# Minibinder design against low molecular weight phosphotyrosine protein phosphatase

Target sequence: MAEQATKSVLFVCLGNICRSPIAEAVFRKLVTDQNISENWRVDSAATSGYEIGNPPDYRGQSCMKRHGIPMSHVARQITKEDFATFDYILCMDESNLRDLNRKSNQVKTCKAKIELLGSYDPQKQLIIEDPYYGNDSDFETVYQQCVRCCRAFLEKAH

Starting binder sequence: QTEEEKEQDIEDLIEKIREARQRLIDFIKENYGSKENPEQKEKIIIHIIKYIIWLIIELIEVINQ

Computed backbone of the complex, before any changes:
């Protein structure tokens, strides 16, 4: 008989300020609303280091405030330990996936299943595009994609 | 890591650098004469430059594998 084990998910994008903090906040709210937050370790990280130490982009913070979802994070780069300790690493686009696969080949132990978050989208929008050079509607699109994908992911991973 | 995979990684990084450089050039051409939002324009330029620097560092790391 299996014990109720803690599961873990790391959301990853290029800079950890626009897309992956939104996905993290959405997923954390989903598990909190279902009273299973203690069964999940939830975090986000970047493939790159050029935004380390920064909070999420203010446009993303505004988007999440409109939807009533708390979001608080400080950008960090993915580590070798992340590959060894997370069950799932879910990223946003093909460039992220390529970068992650390269990094995972350089580690001794990779426990994590590395997948596109968009592969869970019932609407089949595979790629969650970087909204940095766009406008507020691009952040809303990212948010809506994250909601659909995180719901579907939680249903399959429980 | 195969040599073919390393070559592909190098080519992908070079292409990302080329694209980021072109984005920087296009942004400057589209916005340099405008006097609107000079602080925001500076932030965007710095952001692209920081990304390019990061890509160059990553390229050096891949070459040295």
């Amino acid at each position: 008989m299996a014990e109720q084990a803690t599961k873990s998910v790391l959301f990853v994008c290029l800079g950890n300020i626009c897309r992956s903090p939104i996905a993290e906040a959405v997923f954390r709210k989903l598990v909190t609303d279902q009273n299973i937050s203690e069964n999940w370790r939830v975090d986000s990280a970047a493939t790159s280091g050029y935004e380390i130490g920064n909070p999420p982009d203010y446009r993303g913070q505004s988007c999440m405030k409109r939807h009533g979802i708390p979001m608080s994070h400080v950008a960090r780069q993915i580590t070798k330990e992340d590959f060894a300790t997370f069950d799932y690493i879910l990223c946003m686009d093909e460039s992220n996936l390529r970068d992650l696969n390269r990094k995972s080949n350089q580690v001794k132990t990779c426990k994590a299943k590395i997948e596109l978050l968009g592969s869970y989208d019932p609407q089949k929008q595979l790629i969650i595009e970087d909204p940095y050079y766009g406008n507020d509607s691009d952040f809303e699109t990212v948010y809506q994609q994250c909601v659909r994908c995180c719901r579907a992911f939680l249903e399959k991973a429980h | 890591q195969t040599e073919e995979e390393k070559e592909q990684d190098i080519e992908d990084l070079i292409e990302k650098i080329r694209e980021a450089r072109q984005r920087l050039i296009d942004f400057i051409k589209e916005n340099y004469g405008s006097k609107e939002n000079p602080e925001q324009k500076e932030k965007i330029i710095i952001h692209i430059i920081k990304y390019i620097i990061w890509l160059i560092i990553e390229l050096i790391e891949v070459i040295n594998q």

All structures and binding outcomes here were predicted by computation, not measured in a laboratory.

## The second helix and the target's loops

Round 1 changed binder Asp12 to Trp, Ile44 to Leu, His47 to Leu and Ile48 to Met. Modelling indicated a far weaker interface, so the starting design remained the incumbent. His47 had lain against target Tyr50, Tyr132 and Tyr133 and hydrogen-bonded to target Glu51, while both isoleucines met Tyr133. A leucine side chain cannot make that bond, a possible cost, though the variant could not be placed reliably.

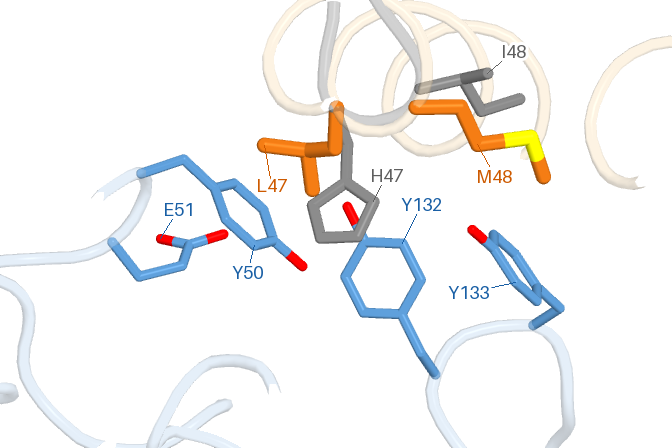
His47 to Leu and Ile48 to Met, with old side chains gray, new ones orange, and target Tyr50, Glu51, Tyr132 and Tyr133 blue. Here and below, any dashes link polar atoms that lie close in one sampled model; only those that persist from model to model count as bonds in the text.

In round 2, Ile44 to Tyr, Lys50 to Trp, Trp54 to Asp and Glu58 to Gln yielded a binder predicted to grip less firmly than the incumbent. Trp54 had covered target Ser48, Gly49 and Tyr50, and Glu58 had formed a salt bridge with target Arg102. Losing the ring or the charge pair may have mattered, but the new contacts were uncertain.

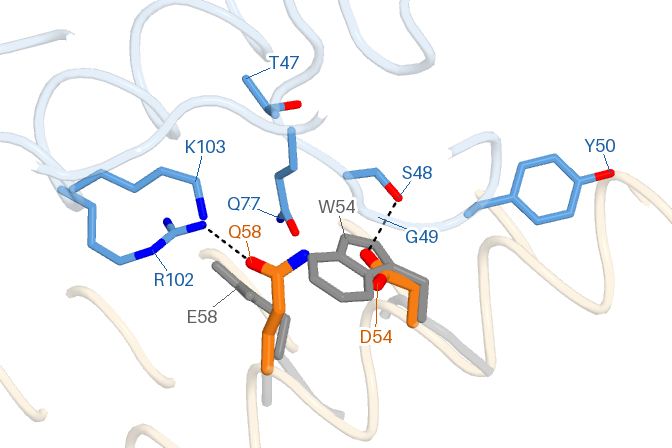
Trp54 to Asp and Glu58 to Gln, with target Ser48, Gly49, Tyr50 and Arg102.

Round 3 applied Asp9 to Glu, Ile14 to Lys, Arg23 to Lys and Tyr51 to Gln, giving a binder expected to be looser. Binder Tyr51 had rested against target Leu14 and Tyr50, and Arg23 against target Tyr133. No dependable pose emerged, though glutamine would plausibly cover that nonpolar patch less well than a ring.

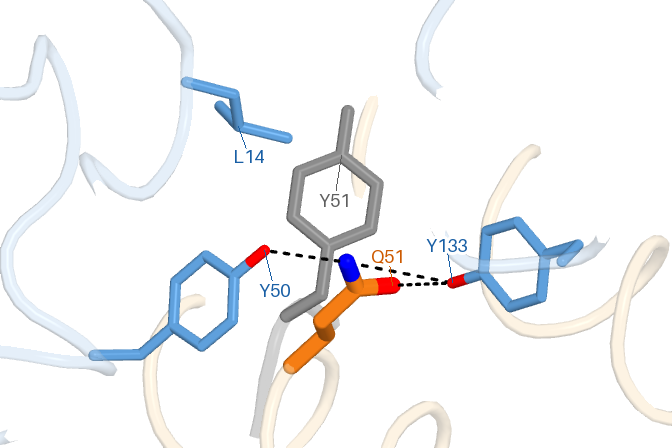
Tyr51 to Gln beside target Leu14, Tyr50 and Tyr133.

After Gln1 to Thr, Asp9 to Glu, His47 to Trp and Lys50 to Trp in round 4, the binder showed a large loss in predicted affinity. Binder Lys50 had only grazed target Tyr50, which His47 also contacted. The tryptophans may have crowded this loop and disrupted the bond to target Glu51, but their placement was unresolved.

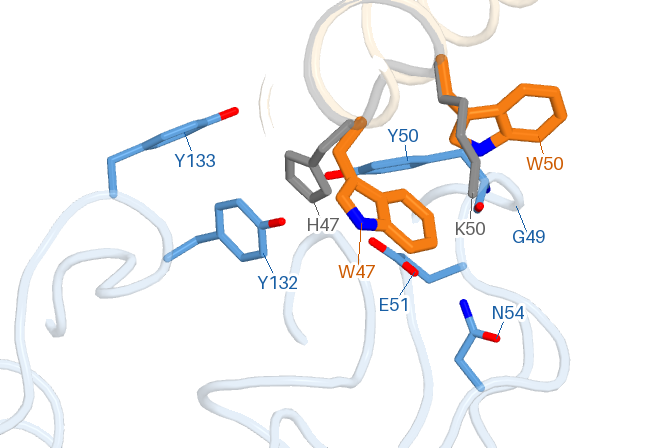
His47 to Trp and Lys50 to Trp, laid onto the incumbent's pose near target Tyr50, Glu51 and Tyr132.

The round 5 edits, Asp12 to Glu, Arg23 to Lys, Lys50 to Glu and Tyr51 to Arg, seemed to hurt modelled binding badly. They reversed the charge at binder position 50 and introduced a positive charge where a ring had met target Leu14. Without a trustworthy pose, neither could be singled out.

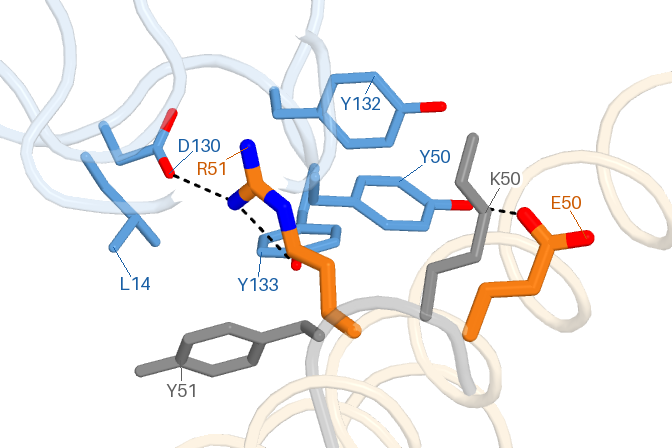
Tyr51 to Arg and Lys50 to Glu near target Leu14, Tyr50 and Asp130.

Round 6 changed binder Asp9 to Leu, Ile48 to Lys, Lys50 to Leu and Tyr51 to Phe. The prediction was a much weaker interface, with no settled binding arrangement. Phenylalanine preserved the ring at position 51, but lysine brought charge to a nonpolar contact with target Tyr133, one possible penalty among several.

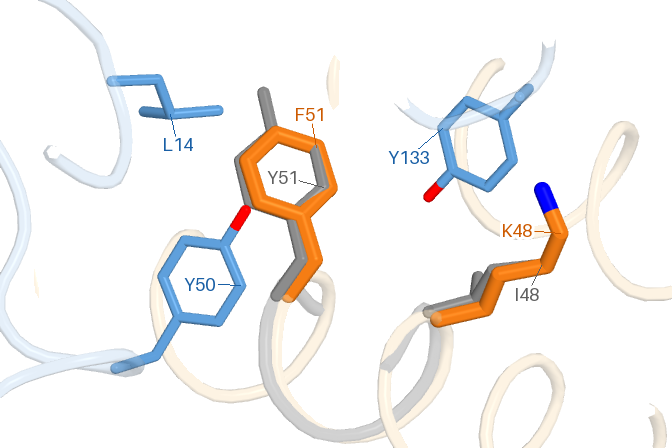
Tyr51 to Phe and Ile48 to Lys, overlaid on the incumbent's pose with target Leu14, Tyr50 and Tyr133.

## The flanks at target Arg102 and Tyr132

In round 7, Asp9 to Glu and Lys43 to Arg yielded a binder predicted to grip far more firmly, and it became the incumbent. Asp9 had leaned against target Arg102; Glu9 kept that contact and added a salt bridge. Arg43, like the lysine, only brushed target Tyr132. Glutamate's extra methylene probably brought its charge within reach, although neither edit was tested alone.

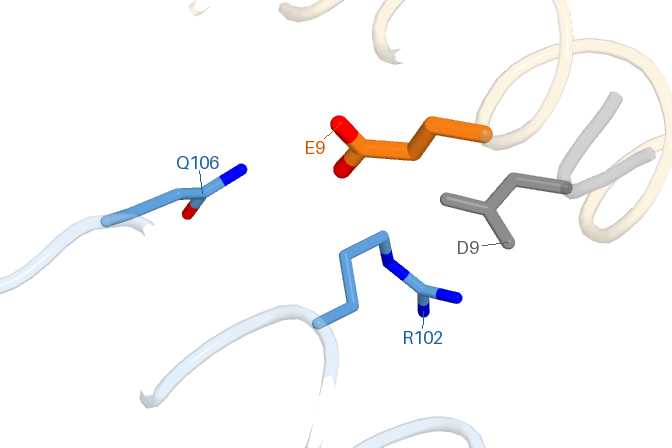
Asp9 to Glu beside target Arg102 and Gln106.

Round 8 applied Glu7 to Lys, Arg43 to Glu, Tyr51 to Arg and Trp54 to Tyr to the new incumbent, producing a much looser binder in the calculations. The variant had no clear position on the target. Both rings that had met target Tyr50 were replaced, which may have undermined that patch, but the charge reversals could also have contributed.

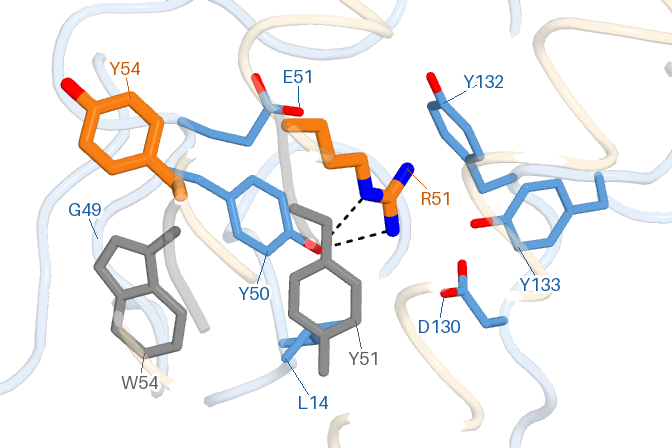
Trp54 to Tyr and Tyr51 to Arg near target Leu14, Gly49 and Tyr50.

After Lys16 to Leu and Arg43 to Ala in round 9, predicted affinity fell sharply. Binder Lys16 had formed a salt bridge with target Asp99 while sitting near the like charge of target Arg102. Leucine would remove both attraction and repulsion. The attraction may have mattered more, though the pose was uncertain and Arg43 was lost too.

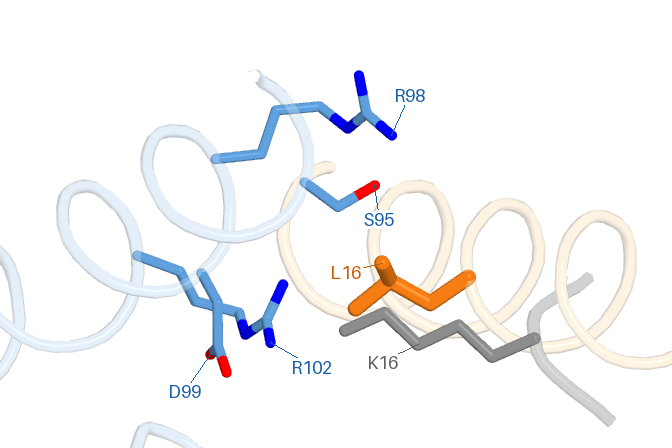
Lys16 to Leu with target Ser95, Arg98, Asp99 and Arg102.

Round 10's edits, Glu9 to Ile, Arg23 to Pro, Arg43 to Leu and Lys50 to Ile, appeared to do great harm to computed binding. Isoleucine could not preserve the salt bridge to target Arg102, and proline risked distorting the binder's first helix where it met target Tyr133. No reliable complex was available to check either explanation.

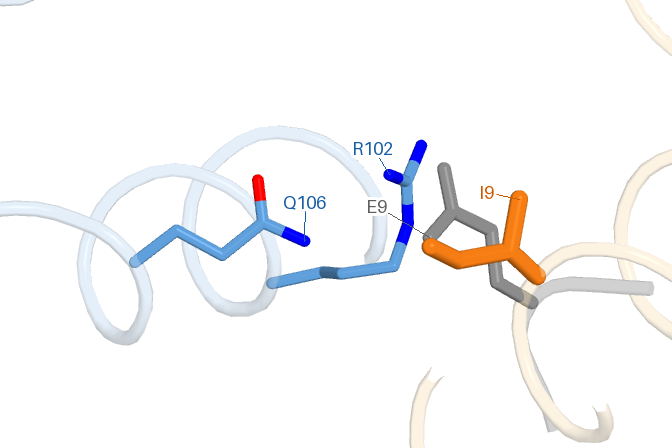
Glu9 to Ile beside target Arg102 and Gln106.

## Around target Tyr50

Round 11 changed binder Arg23 to Ala and Lys50 to Ala. Modelling pointed to a far weaker interface and left the pose undetermined. Arg23 had lain against target Tyr133, whereas Lys50 had only skimmed target Tyr50, Glu51 and Asn54. Since alanine generally suits helices, the result suggested that at least one long, positive side chain was useful.

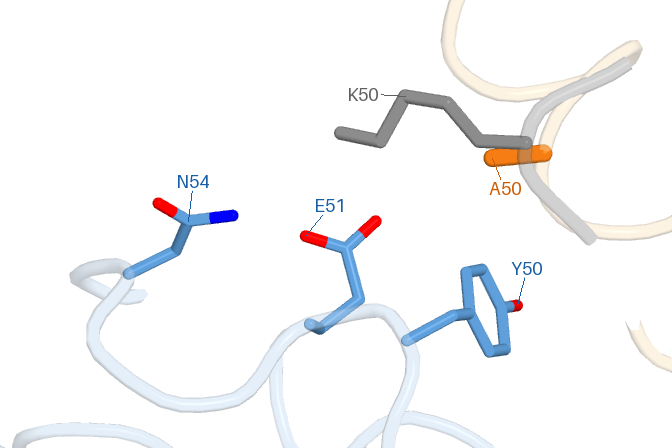
Lys50 to Ala near target Tyr50, Glu51 and Asn54.

In round 12, Glu9 to Asp, Arg43 to His, Ile46 to Lys and Tyr51 to Phe yielded a binder expected to hold much less firmly. The edits shortened the acid that had reached target Arg102 and removed the hydroxyl from the ring beside target Leu14. Binder Ile46 had made no lasting target contact. With the new geometry in doubt, the hydroxyl's own value remained unknown.

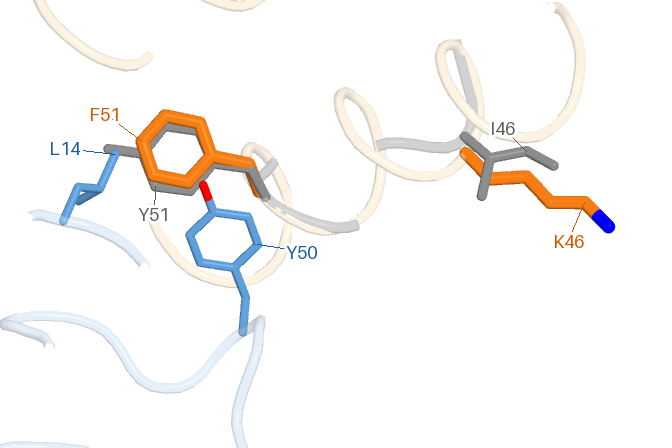
Tyr51 to Phe and Ile46 to Lys, with target Leu14 and Tyr50.

Glu9 to Asp and Tyr51 to His, applied in round 13, gave a binder predicted to be far looser. Asp9 still touched target Arg102 but lacked the salt bridge. His51 retained contact with target Leu14 and Tyr50, while binder His47 lost the hydrogen bond it made to Tyr50 in the incumbent. Either missing interaction could have contributed.

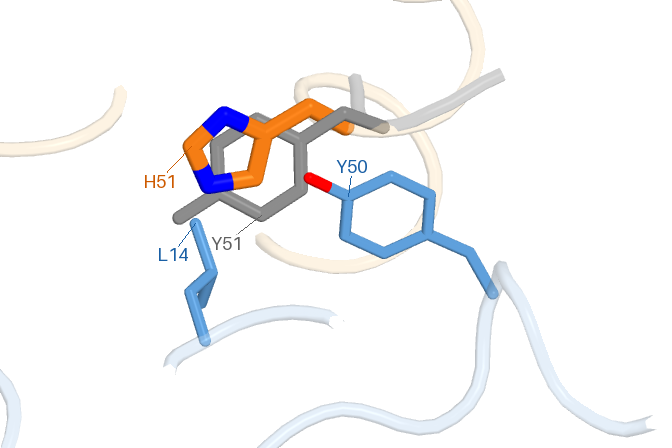
Tyr51 to His beside target Leu14 and Tyr50.

After Gln1 to Val, Glu9 to Gln, His47 to Val and Trp54 to Tyr in round 14, computed affinity dropped steeply. Neutral glutamine could not form a salt bridge with target Arg102, nor could valine replace the hydrogen bonds from His47 to target Tyr50 and Glu51. These were plausible costs, although the variant's contacts could not be established.

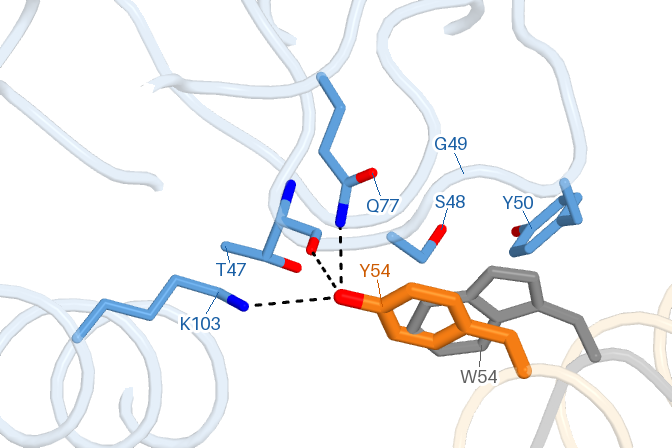
Trp54 to Tyr near target Ser48, Gly49, Tyr50 and Gln77.

The round 15 edits, Glu15 to Gln, Lys16 to Met, Tyr51 to His and Trp54 to Lys, seemed to hurt predicted binding severely. They removed the charge paired with target Asp99 and altered both rings beside target Tyr50. Disturbing separate patches together may explain why no convincing pose emerged.

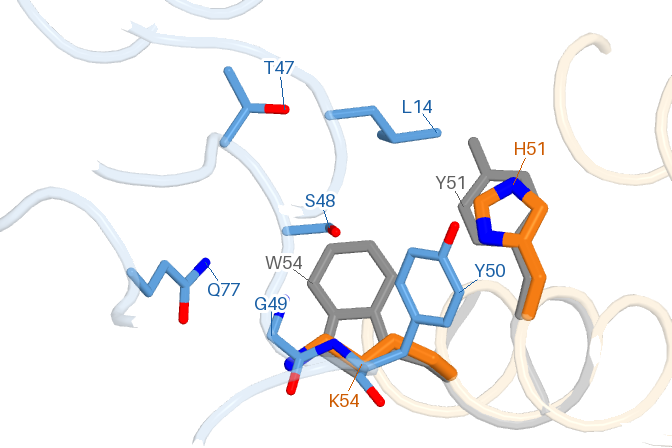
Trp54 to Lys and Tyr51 to His, laid onto the incumbent's pose near target Leu14, Ser48, Gly49 and Tyr50.

Round 16 changed binder Glu7 to Lys, Gln40 to Glu, Arg43 to Lys and Tyr51 to His. The modelled interface weakened greatly, although the edited positions kept much the same contacts. Binder Lys50 even settled against target Tyr50, and Glu58 gained a salt bridge with target Arg102. As in round 13, however, His47 lost its hydrogen bond to target Tyr50, suggesting that His51 might unsettle this neighbouring interaction.

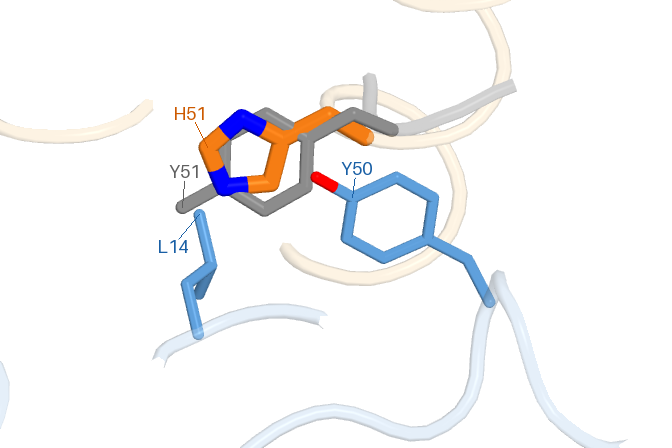
Tyr51 to His with target Leu14 and Tyr50.

## Target Glu51 and Tyr133

In round 17, Lys29 to Ala, Ile44 to Met, His47 to Arg and Ile48 to Pro yielded a binder predicted to grip more firmly, and all four edits entered the incumbent. Arg47 exchanged histidine's hydrogen bonds and aromatic contacts for a salt bridge with target Glu51. Met44 and Pro48 stayed against target Tyr133, and position 29 remained outside the interface.

Elsewhere, binder Asp12 gained a salt bridge with target Arg98, while Glu9 lost its bridge to target Arg102. Like charges also drew together, binder Asp12 with target Asp99 and binder Arg43 with target Arg59. The new charge pairs may have outweighed these costs, but no single edit could be credited.

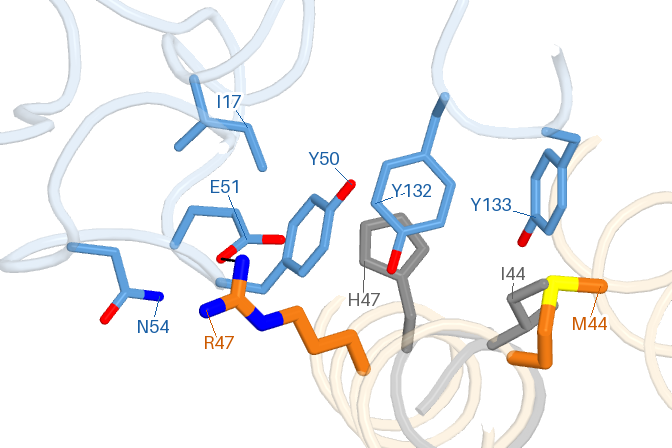
His47 to Arg and Ile44 to Met near target Tyr50, Glu51, Tyr132 and Tyr133.

## The loop at target Ser48 and Gly49

Asp12 to Tyr and Trp54 to Tyr, applied to this incumbent in round 18, gave a binder expected to be looser. Tyr12 hydrogen-bonded to target Ser95 and lay against target Arg98, but gave up aspartate's salt bridges to Arg98 and Arg102. Binder Lys16 also lost its bridge to target Asp99. Tyr54 left target Ser48, stayed against Gly49 and Tyr50, and hydrogen-bonded to the Gly49 backbone. The lost charge pairs seemed the likelier cause.

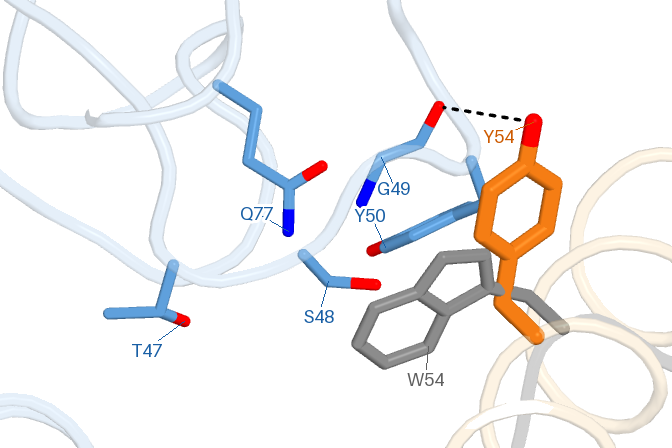
Trp54 to Tyr beside target Ser48, Gly49 and Tyr50.

After Glu9 to Trp, Glu39 to Val, Met44 to Phe and Trp54 to Thr in round 19, predicted affinity was about level with the incumbent, which was retained. Trp9 and Phe44 preserved contact with target Arg102 and Tyr133, respectively. Val39 lost glutamate's packing and hydrogen bond with target Tyr58, and binder Lys16 came near the like charge of Arg102. Thr54 hydrogen-bonded to target Ser48 and still met Tyr50, perhaps compensating for the missing ring.

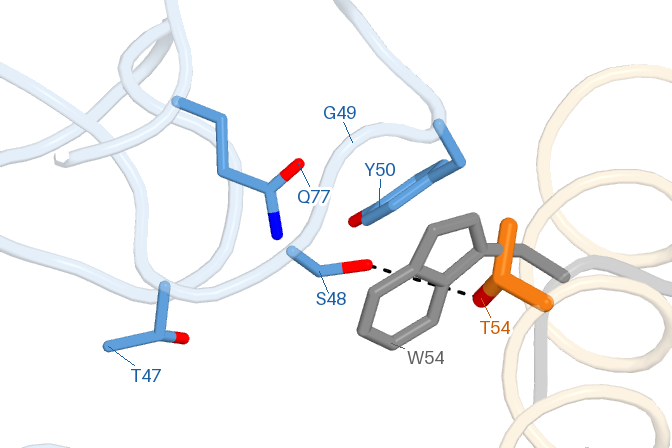
Trp54 to Thr beside target Ser48, Gly49 and Tyr50.

## The interface as a whole

The best design came from round 17 and was predicted to bind far better than the start, with a confidently modelled interface. It carried Asp9 to Glu, Lys29 to Ala, Lys43 to Arg, Ile44 to Met, His47 to Arg and Ile48 to Pro.

Final binder sequence: QTEEEKEQEIEDLIEKIREARQRLIDFIAENYGSKENPEQKERMIIRPIKYIIWLIIELIEVINQ

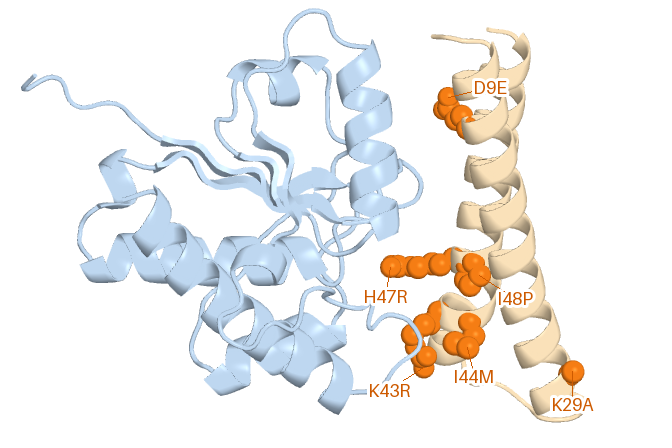
The final complex, with the target pale blue, the binder pale orange and side chains that differ from the start as orange spheres.

The predictions favored complementary charges on the binder's first helix: Asp12 facing target Arg98 and Arg102, and Lys16 facing target Asp99. Glutamate at binder position 9 accompanied the largest gain, but its salt bridge later disappeared, and a variant with tryptophan there held level.

Against the target's loops, they favored nonpolar packing bordered by polar contacts. Binder Tyr51 covered target Leu14 and Tyr50, while binder Arg23, Met44 and Pro48 gathered around target Tyr133. At the edges, binder Arg47 paired with target Glu51, Glu39 hydrogen-bonded to target Tyr58, and Arg43 met target Tyr132 through packing and a backbone hydrogen bond. Binder position 54 appeared to accept either a broad tryptophan ring or a small threonine bonded to target Ser48.

The predictions argued against replacing binder Tyr51, Arg23 or even the lightly engaged Lys50, removing the charges at positions 12 and 16, and making position 47 hydrophobic. Because every round combined edits, each of these preferences remained an inference about residues changed together.